Mutating a nanobody against a YugN-like protein

The target is a YugN-like family protein from Thermoactinomycetaceae.

Target sequence: MIFYDSKTKGIKKEFGEMEKLMKKLGFVRWSWDYERVTYDYKLSANGVSYYLRLSGDVVNDKRLEHPKALLELGTPVFSRHFFPHGLDDTAEVPEELKEEVQQLLNDLEKALLEEKK

Starting nanobody, numbered sequentially along the chain: QVQLQESGGGLVQAGGSLRLSCAASGSISRISESGWYRQAPGKEREFVAAIRWDGDTYYADSVKGRFTISRDNAKNTVYLQMNSLKPEDTAVYYCAVNLDYDTNNVYWGQGTQVTVSS

Structure prediction before any mutation:
């Protein structure tokens, strides 16, 4: 499920700041390369695992590993874990997780929209 | 190009234990997730267990508490410790590896037979 109404899309944050912020929110860095980072928050309901995912792309002339690499963030995505085929982005948020997912989205937007350095 | 080498299958009496291994070799920079499926004759292939690169584990309800998945990253090897085996666990066990979740780069082993006699 893609959260098109989330205000995270287009937000720019330096990688060093983003690492601290996402760790504080309970997200774990899933994948990275020189140009892109992905952050996952794990959720569970009824024996099924899910993730709230946020990715960002480097938009300045630095490589991701540089703390001043500037990330442009995308839209949050809710996905169901489906081994070995990766994640299923078409999954709906189960009723048991709707409040938690909405709170995570609110906390994520609040933290990312903050004007601090 | 990745090759998966499964081992540790065989014949065991009910209540016994086996340890399966799946060693990955070839052009491997990272393994996003690895795990096991099984297929009994005349049945569909079913999920058994998986372990994610960050250490998270997942088990089918039918094996939870009896089976333990683990890995050795230095050897690119995933293990399945199978305890308290039942005749219903008789199947061909297939290793699977996803190298990169974002590109869905999946490889399968050829399978190893596990037979549990009553």
């Amino acid at each position: 499920m893609i959260f098109y109404d989330s205000k995270t899309k287009g937000i720019k944050k330096e990688f060093g700041e983003m690492e601290k912020l996402m760790k504080k929110l309970g997200f774990v860095r899933w994948s990275w390369d020189y140009e892109r980072v992905t952050y996952d928050y794990k959720l569970s309901a009824n024996g099924v695992s899910y993730y709230l995912r946020l990715s960002g792309d480097v938009v300045n002339d630095k490589r991701l590993e540089h703390p001043k690499a500037l990330l442009e963030l995308g839209t949050p995505v809710f996905s169901r874990h489906f081994f070995p085929h990766g994640l299923d982005d078409t999954a709906e948020v189960p009723e048991e997780l709707k409040e938690e997912v909405q709170q995570l989205l609110n906390d994520l937007e609040k933290a990312l929209l903050e004007e601090k350095k | 190009q990745v090759q998966l080498q499964e081992s540790g299958g065989g014949l065991v009496q009910a209540g016994g234990s086996l340890r399966l291994s799946c060693a990955a070799s070839g052009s491997i920079s990272r393994i996003s997730e690895s795990g096991w499926y099984r297929q009994a004759p005349g049945k569909e292939r079913e999920f058994v267990a998986a372990i994610r690169w960050d250490g998270d584990t997942y088990y089918a309800d039918s094996v939870k508490g009896r089976f333990t998945i683990s890995r050795d990253n230095a050897k690119n090897t995933v293990y399945l410790q199978m305890n308290s085996l039942k005749p219903e666990d008789t199947a061909v066990y297939y290793c699977a590896v996803n190298l990169d979740y974002d590109t869905n780069n999946v490889y399968w082993g050829q399978g190893t037979q596990v037979t549990v006699s009553s």

Every structure and effect described here is a prediction, and none comes from a binding measurement.

1. E33W, in CDR1 of the nanobody, brings a predicted loss against the starting design, our first incumbent. The glutamate hydrogen-bonds to target H81 and lies against both H81 and F83. Tryptophan is much bulkier and cannot accept that bond, and either difference could matter. The mutant has no reliable placement on the target, so its contacts cannot be read.

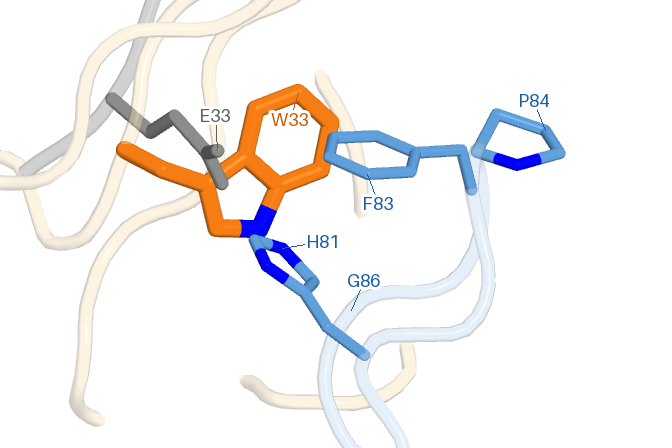
E33W beside target H81, F83, P84 and G86, with the old side chain gray, the new one orange and the target's residues blue. These views use one predicted model apiece and draw its polar contacts as dashes; the text follows the consensus of the predictions, so the two can differ.

2. With E33P, the outcome is a predicted loss. Proline is compact, but it also gives up the carboxylate that meets target H81, and it constrains the backbone. The complex is again uncertain. Since a small and a large replacement both fare worse, the missing polar contact is a plausible common cause.

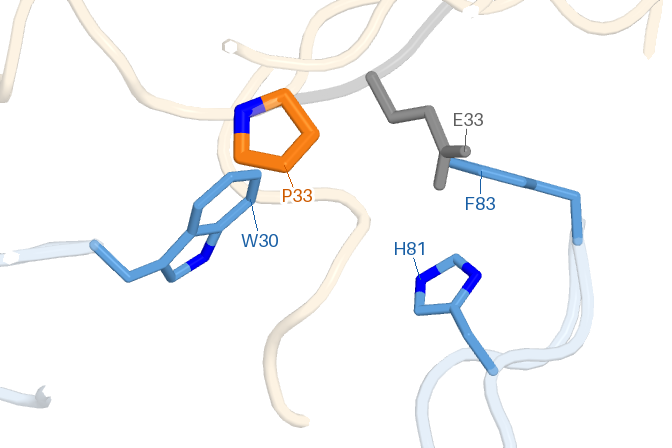
E33P with target W30, H81 and F83.

3. D56E and Y58W, made together in CDR2, leave the prediction essentially unchanged. Glutamate keeps the aspartate's salt bridge to target K42 and adds a hydrogen bond to Y51. Tryptophan loses the tyrosine's contacts with K42 and Y51, but stays against S49 and H81 and hydrogen-bonds to S49. In CDR1, binder R30 picks up target W32 while binder S32 leaves target W30. These exchanges may simply cancel, and the incumbent stays.

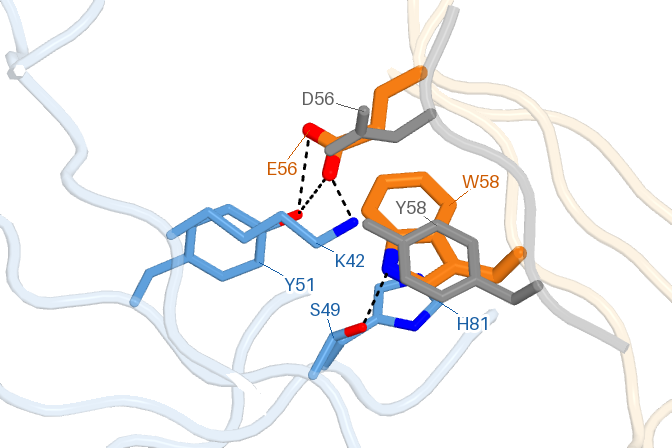
D56E and Y58W among target K42, S49, Y51 and H81.

4. The CDR3 mutation D102S makes no appreciable predicted difference. The aspartate forms a salt bridge with target R53, whereas serine finds no lasting partner, and framework Y37 also slips off target P84. The salt bridge therefore seems to contribute little, as is often true of ion pairs that compete with water. The incumbent keeps D102.

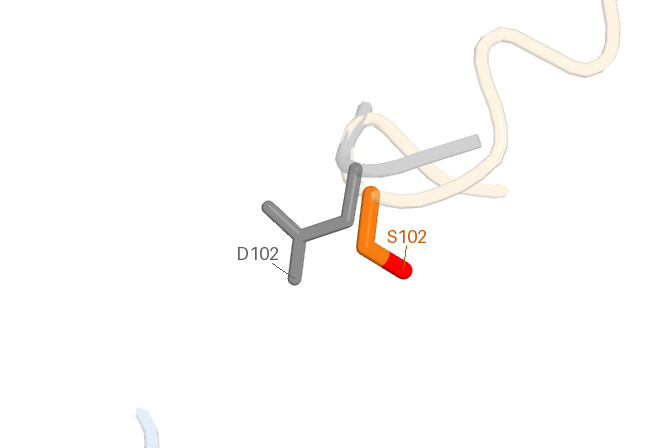
D102S, with the old binder laid onto the new pose and no target residue near enough to draw.

5. W53L, in CDR2, gives a predicted gain and becomes the incumbent. The tryptophan rests on target R29 and W30, while leucine keeps only W30. Over in CDR3, binder N104 acquires a hydrogen bond to target H85. A smaller hydrophobic group is evidently enough to meet the W30 ring and may let the nanobody settle more comfortably, though the local contacts alone do not explain the gain.

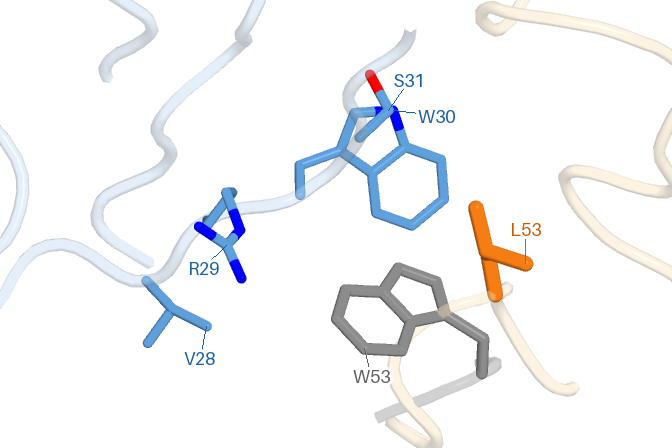
W53L next to target V28, R29, W30 and S31.

6. Pairing S32G with S34V in CDR1 produces a predicted loss. In the incumbent, S32 lies against target W30 and S34 only grazes F83. The mutant cannot be docked with any certainty. Glycine could loosen the loop, and a branched valine could disturb the neighbouring E33, but the two effects cannot be separated here.

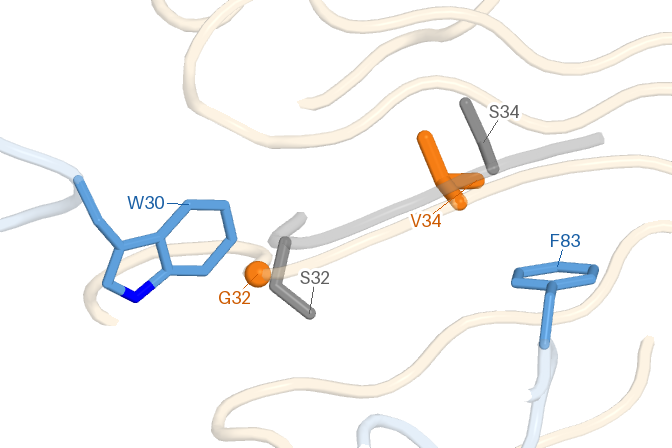
S32G and S34V with target W30 and F83.

7. A predicted gain follows from Y58N, which is carried forward. The tyrosine lies across target K42, S49 and H81 and hydrogen-bonds to Y51. Asparagine hydrogen-bonds to K42, S49 and Y51 and still touches H81. Framework F47 now reaches target H81 as well, although binder S32 loses W30. A short amide, able both to donate and to accept, seems to suit this polar patch on the target's strands better than an aromatic ring.

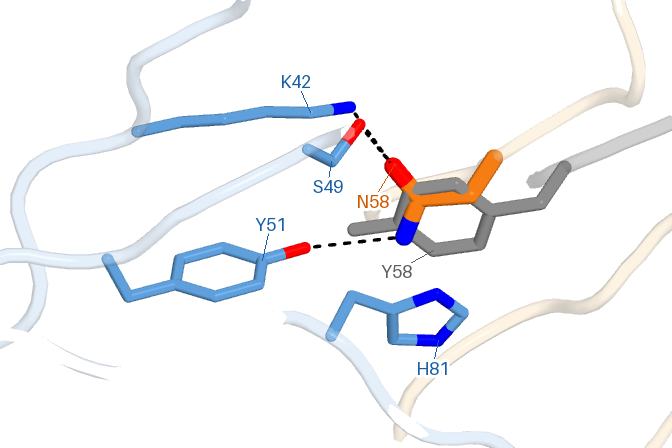
Y58N among target K42, S49, Y51 and H81.

8. G35K, at the end of CDR1, causes a large predicted loss. The glycine makes only glancing contact with target F83, whose ring is surrounded by binder E33, Y37, F47, A50 and A96. No dependable complex emerges for the mutant. My reading is that the absence of a side chain leaves room for F83, and lysine puts bulk and charge into that space.

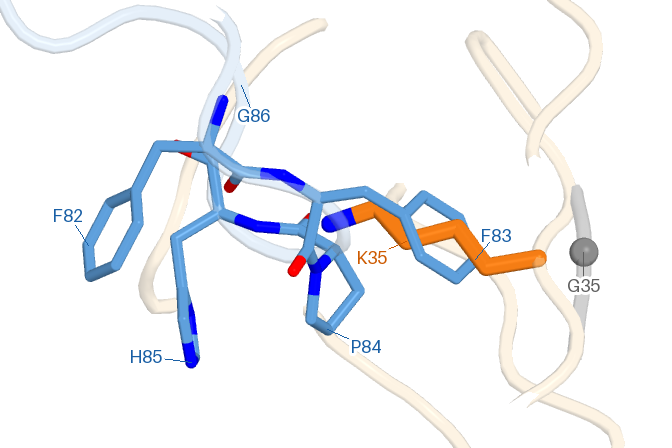
G35K laid onto the earlier design's pose, with target F82, F83, P84, H85 and G86.

9. For D56S, the result is a predicted loss. Serine preserves the hydrogen bond that the aspartate now makes to target Y51, but gives up both the salt bridge and the packing with K42. Elsewhere, binder S32 and N58 gain contacts, while R52 loses its bond to target Y51 and both Y37 and N98 lose hold of P84. Unlike the charge at 102, this one appears to matter, which fits the tolerance of glutamate in mutant 3.

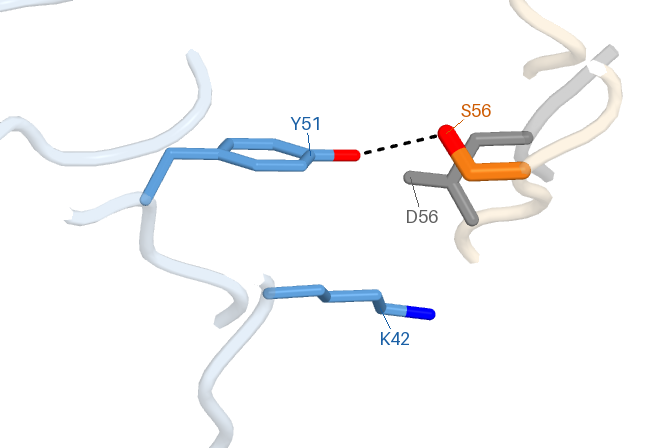
D56S beside target K42 and Y51.

10. D56K combined with Y101A leads to a large predicted loss. The first puts a positive charge where the aspartate paired with target K42. The second removes a CDR3 ring that lies against target W30 and G86. With the mutant's position unresolved, repulsion and lost packing are both reasonable explanations, and neither can be singled out.

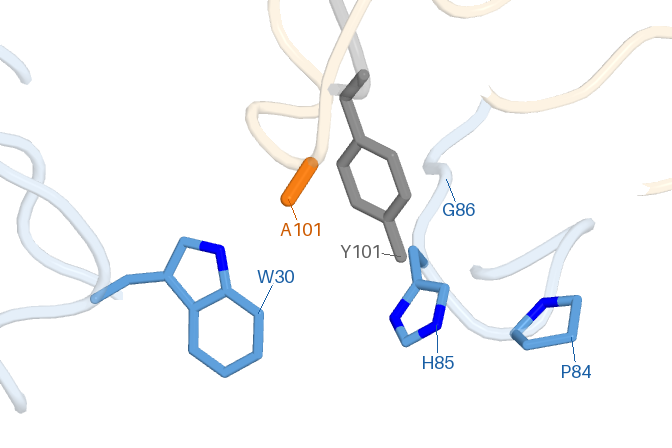
Y101A with target W30, P84, H85 and G86.

11. D54N, in CDR2, yields a predicted gain and is the new incumbent. Both side chains sit against target W30, but asparagine adds a hydrogen bond to the backbone of R29. The amide can donate to a backbone carbonyl, which a carboxylate cannot, and a neutral group is probably easier to hold against an aromatic ring. The gain comes even though binder N104 loses its bond to target H85.

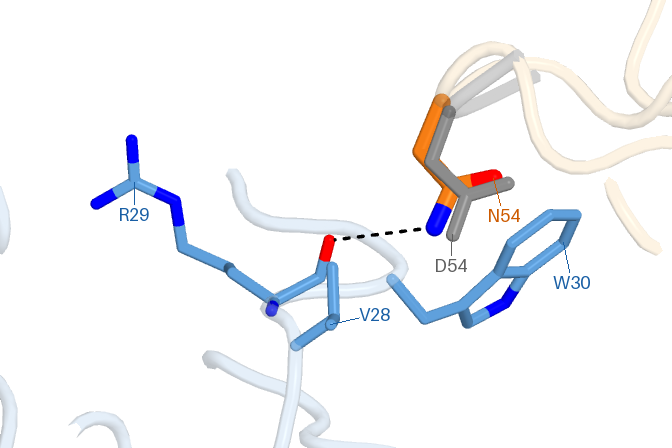
D54N next to target V28, R29 and W30.

12. G35K, tried on the updated incumbent, comes out as a large predicted loss. The glycine still just brushes target F83, and the lysine mutant again has no trustworthy binding mode. The change at 54 apparently does nothing to make room for a long, charged side chain here.

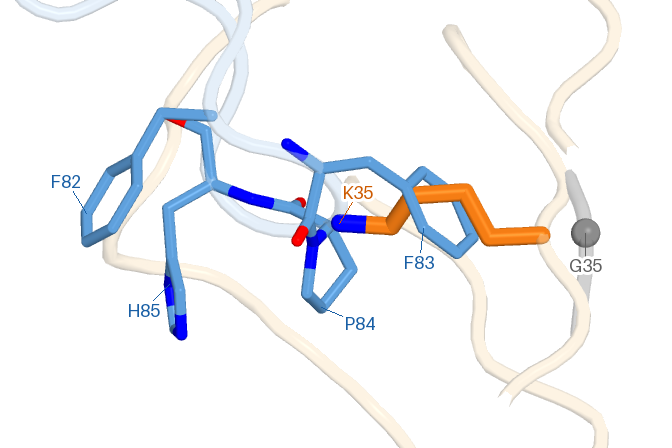
G35K laid onto the earlier design's pose, with target F82, F83, P84 and H85.

13. Making R52L in CDR2 results in a predicted loss. The arginine lies against target W30 and Y51, hydrogen-bonds to Y51 and forms a salt bridge with D40, though it sits near the like charge of target R53. Leucine removes that repulsion and touches W30 and H81, but abandons D40 and Y51. Binder E33 and N58 gain contacts, while F47 leaves target H81 and N54 loses its bond to R29. The arginine's polar interactions seem to outweigh the cost of its positive neighbour.

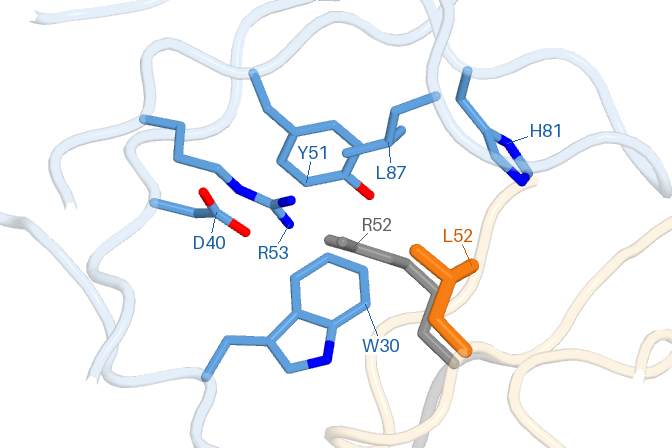
R52L among target W30, D40, Y51, R53, H81 and L87.

14. Y101L and N104E together, both in CDR3, give a predicted gain, and the incumbent takes up both. Leucine covers target W30 and S31, as the tyrosine does in the preceding incumbent. N104 has no persistent partner there, whereas the longer glutamate lies against target H85 and hydrogen-bonds to it. That new contact is the more visible explanation, but neither mutation is tested alone, so the credit belongs to the pair.

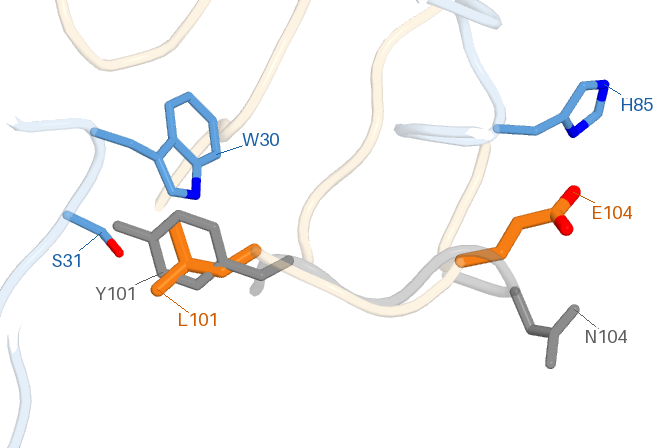
Y101L and N104E with target W30, S31 and H85.

15. G35Y amounts to a large predicted loss. A tyrosine in place of the glycine that skims target F83 might in principle stack with that ring, but the mutant finds no convincing fit. As a neutral aromatic does as badly as lysine, crowding is a better common explanation than charge.

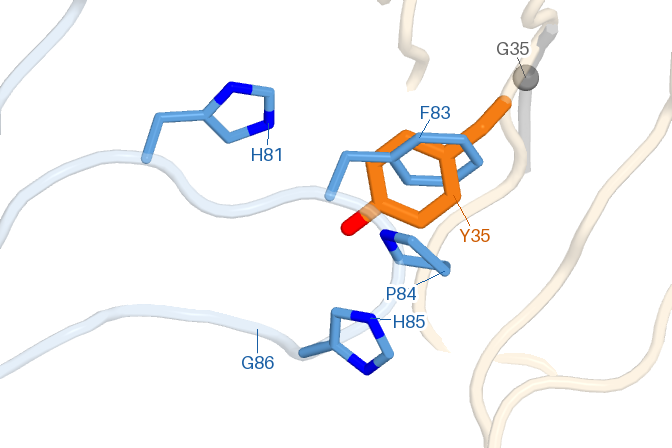
G35Y laid onto the earlier design's pose, with target H81, F83, P84, H85 and G86.

16. When G35Y is combined with N98M, the predicted loss is large. N98, in CDR3, hydrogen-bonds to the backbone of target P84, a role methionine is poorly equipped to fill. The mutant's placement is uncertain. Because G35Y alone already gives a large loss, we learn only that methionine does not rescue it.

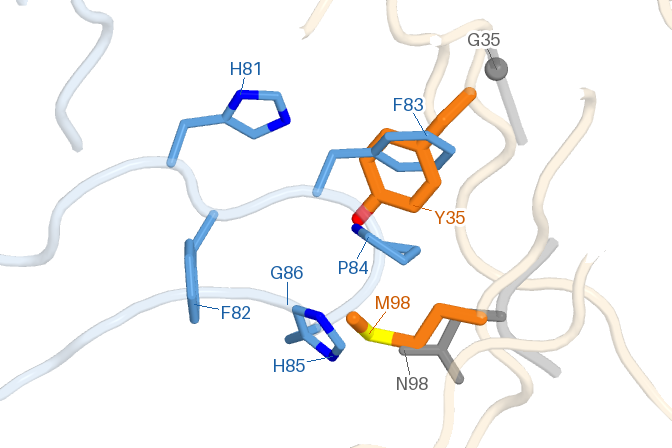
G35Y and N98M laid onto the earlier design's pose, with target H81, F82, F83, P84, H85 and G86.

17. N58R carries a large predicted loss. It replaces the amide that bonds to target K42, S49 and Y51 with a long cation, and no credible complex remains. Size alone is an unlikely cause, since tyrosine and tryptophan are both accommodated here in earlier designs. A positive charge beside K42 is the likelier problem.

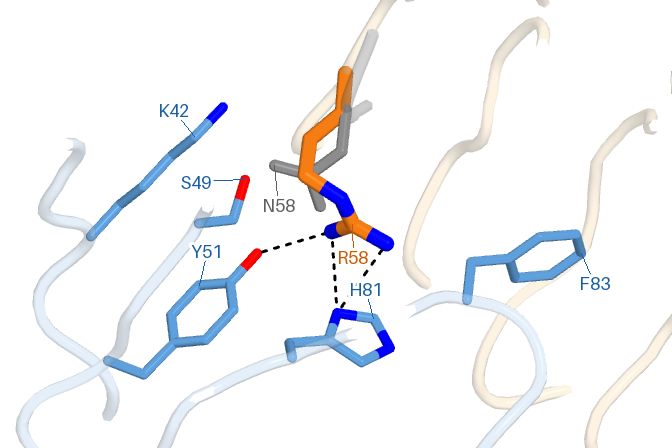
N58R among target K42, S49, Y51, H81 and F83.

18. At the end of CDR3, V106M incurs a large predicted loss. Valine rests on target P84, and methionine keeps that contact while extending to H85. Binder N98 also gains packing with P84, and D56 loses its packing with target K42. These changes do not account for so large a drop. The compact, branched valine may support the loop better, but that is conjecture.

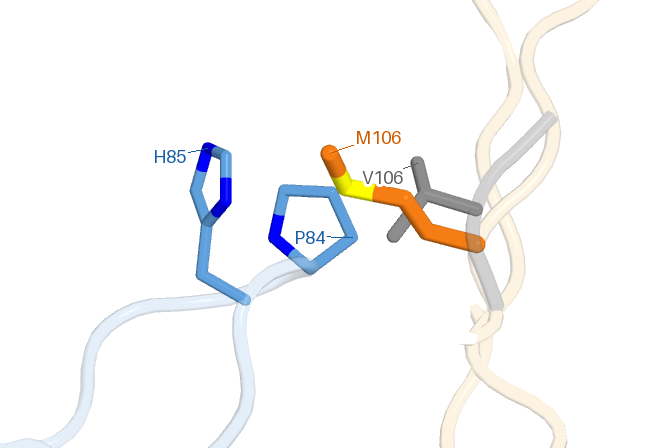
V106M beside target P84 and H85.

19. With E33K, we see a large predicted loss. The glutamate still accepts a hydrogen bond from target H81 and touches F83. Lysine reverses the charge and cannot act as an acceptor, and the mutant has no well-defined position on the target. Like tryptophan and proline, it points to a need for the carboxylate here.

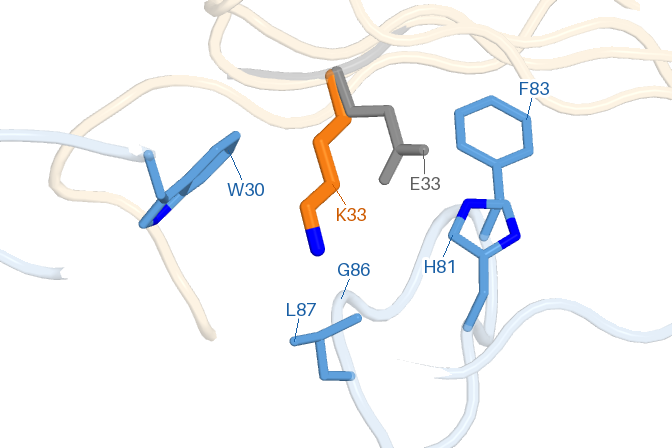
E33K laid onto the earlier design's pose, with target W30, H81, F83, G86 and L87.

The best design overall is mutant 14, which carries W53L, D54N, Y58N, Y101L and N104E. It shows a large predicted gain over the start, and its interface is modelled with confidence.

Final sequence: QVQLQESGGGLVQAGGSLRLSCAASGSISRISESGWYRQAPGKEREFVAAIRLNGDTNYADSVKGRFTISRDNAKNTVYLQMNSLKPEDTAVYYCAVNLDLDTENVYWGQGTQVTVSS

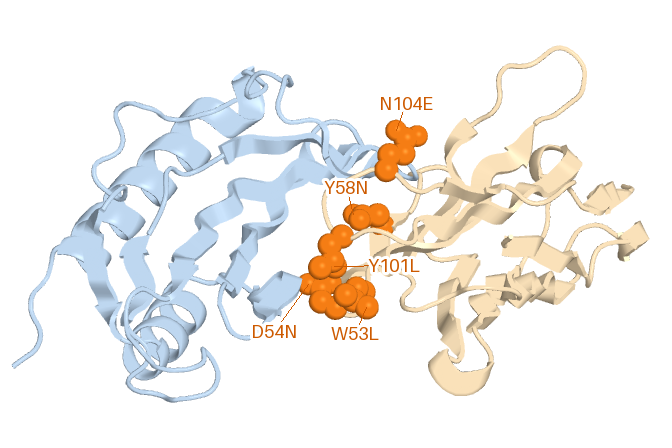
The whole final complex, with the target pale blue, the binder pale orange and the side chains that differ from the start as orange spheres.

The predictions favor a binder that leaves room for the target's F83–P84 loop and lines that space with hydrophobic residues. Binder Y37, F47, A50 and A96 surround F83, and A96, V106 and W108 meet P84, while Y37 and N98 hydrogen-bond to the loop's backbone. Most of these are not mutated, so their roles rest on the modelled structure. Position 35 does best as glycine, and 106 prefers valine to methionine. On either side of the loop, glutamate at 33 engages target H81 and glutamate at 104 engages H85, the latter supported only as part of a double mutation.

On the target's strands, the predictions favor matched polar groups: arginine at 52 for target D40, an acid at 56 for K42, and asparagine at 58 for K42, S49 and Y51. Around target W30, leucines at 53 and 101 suffice, with a neutral amide at 54 reaching the R29 backbone. The salt bridge from binder D102 to target R53 appears dispensable. The changes to avoid are bulk at 35, replacing the glutamate at 33, removing the charge at 52 or 56, and placing a positive side chain near target K42.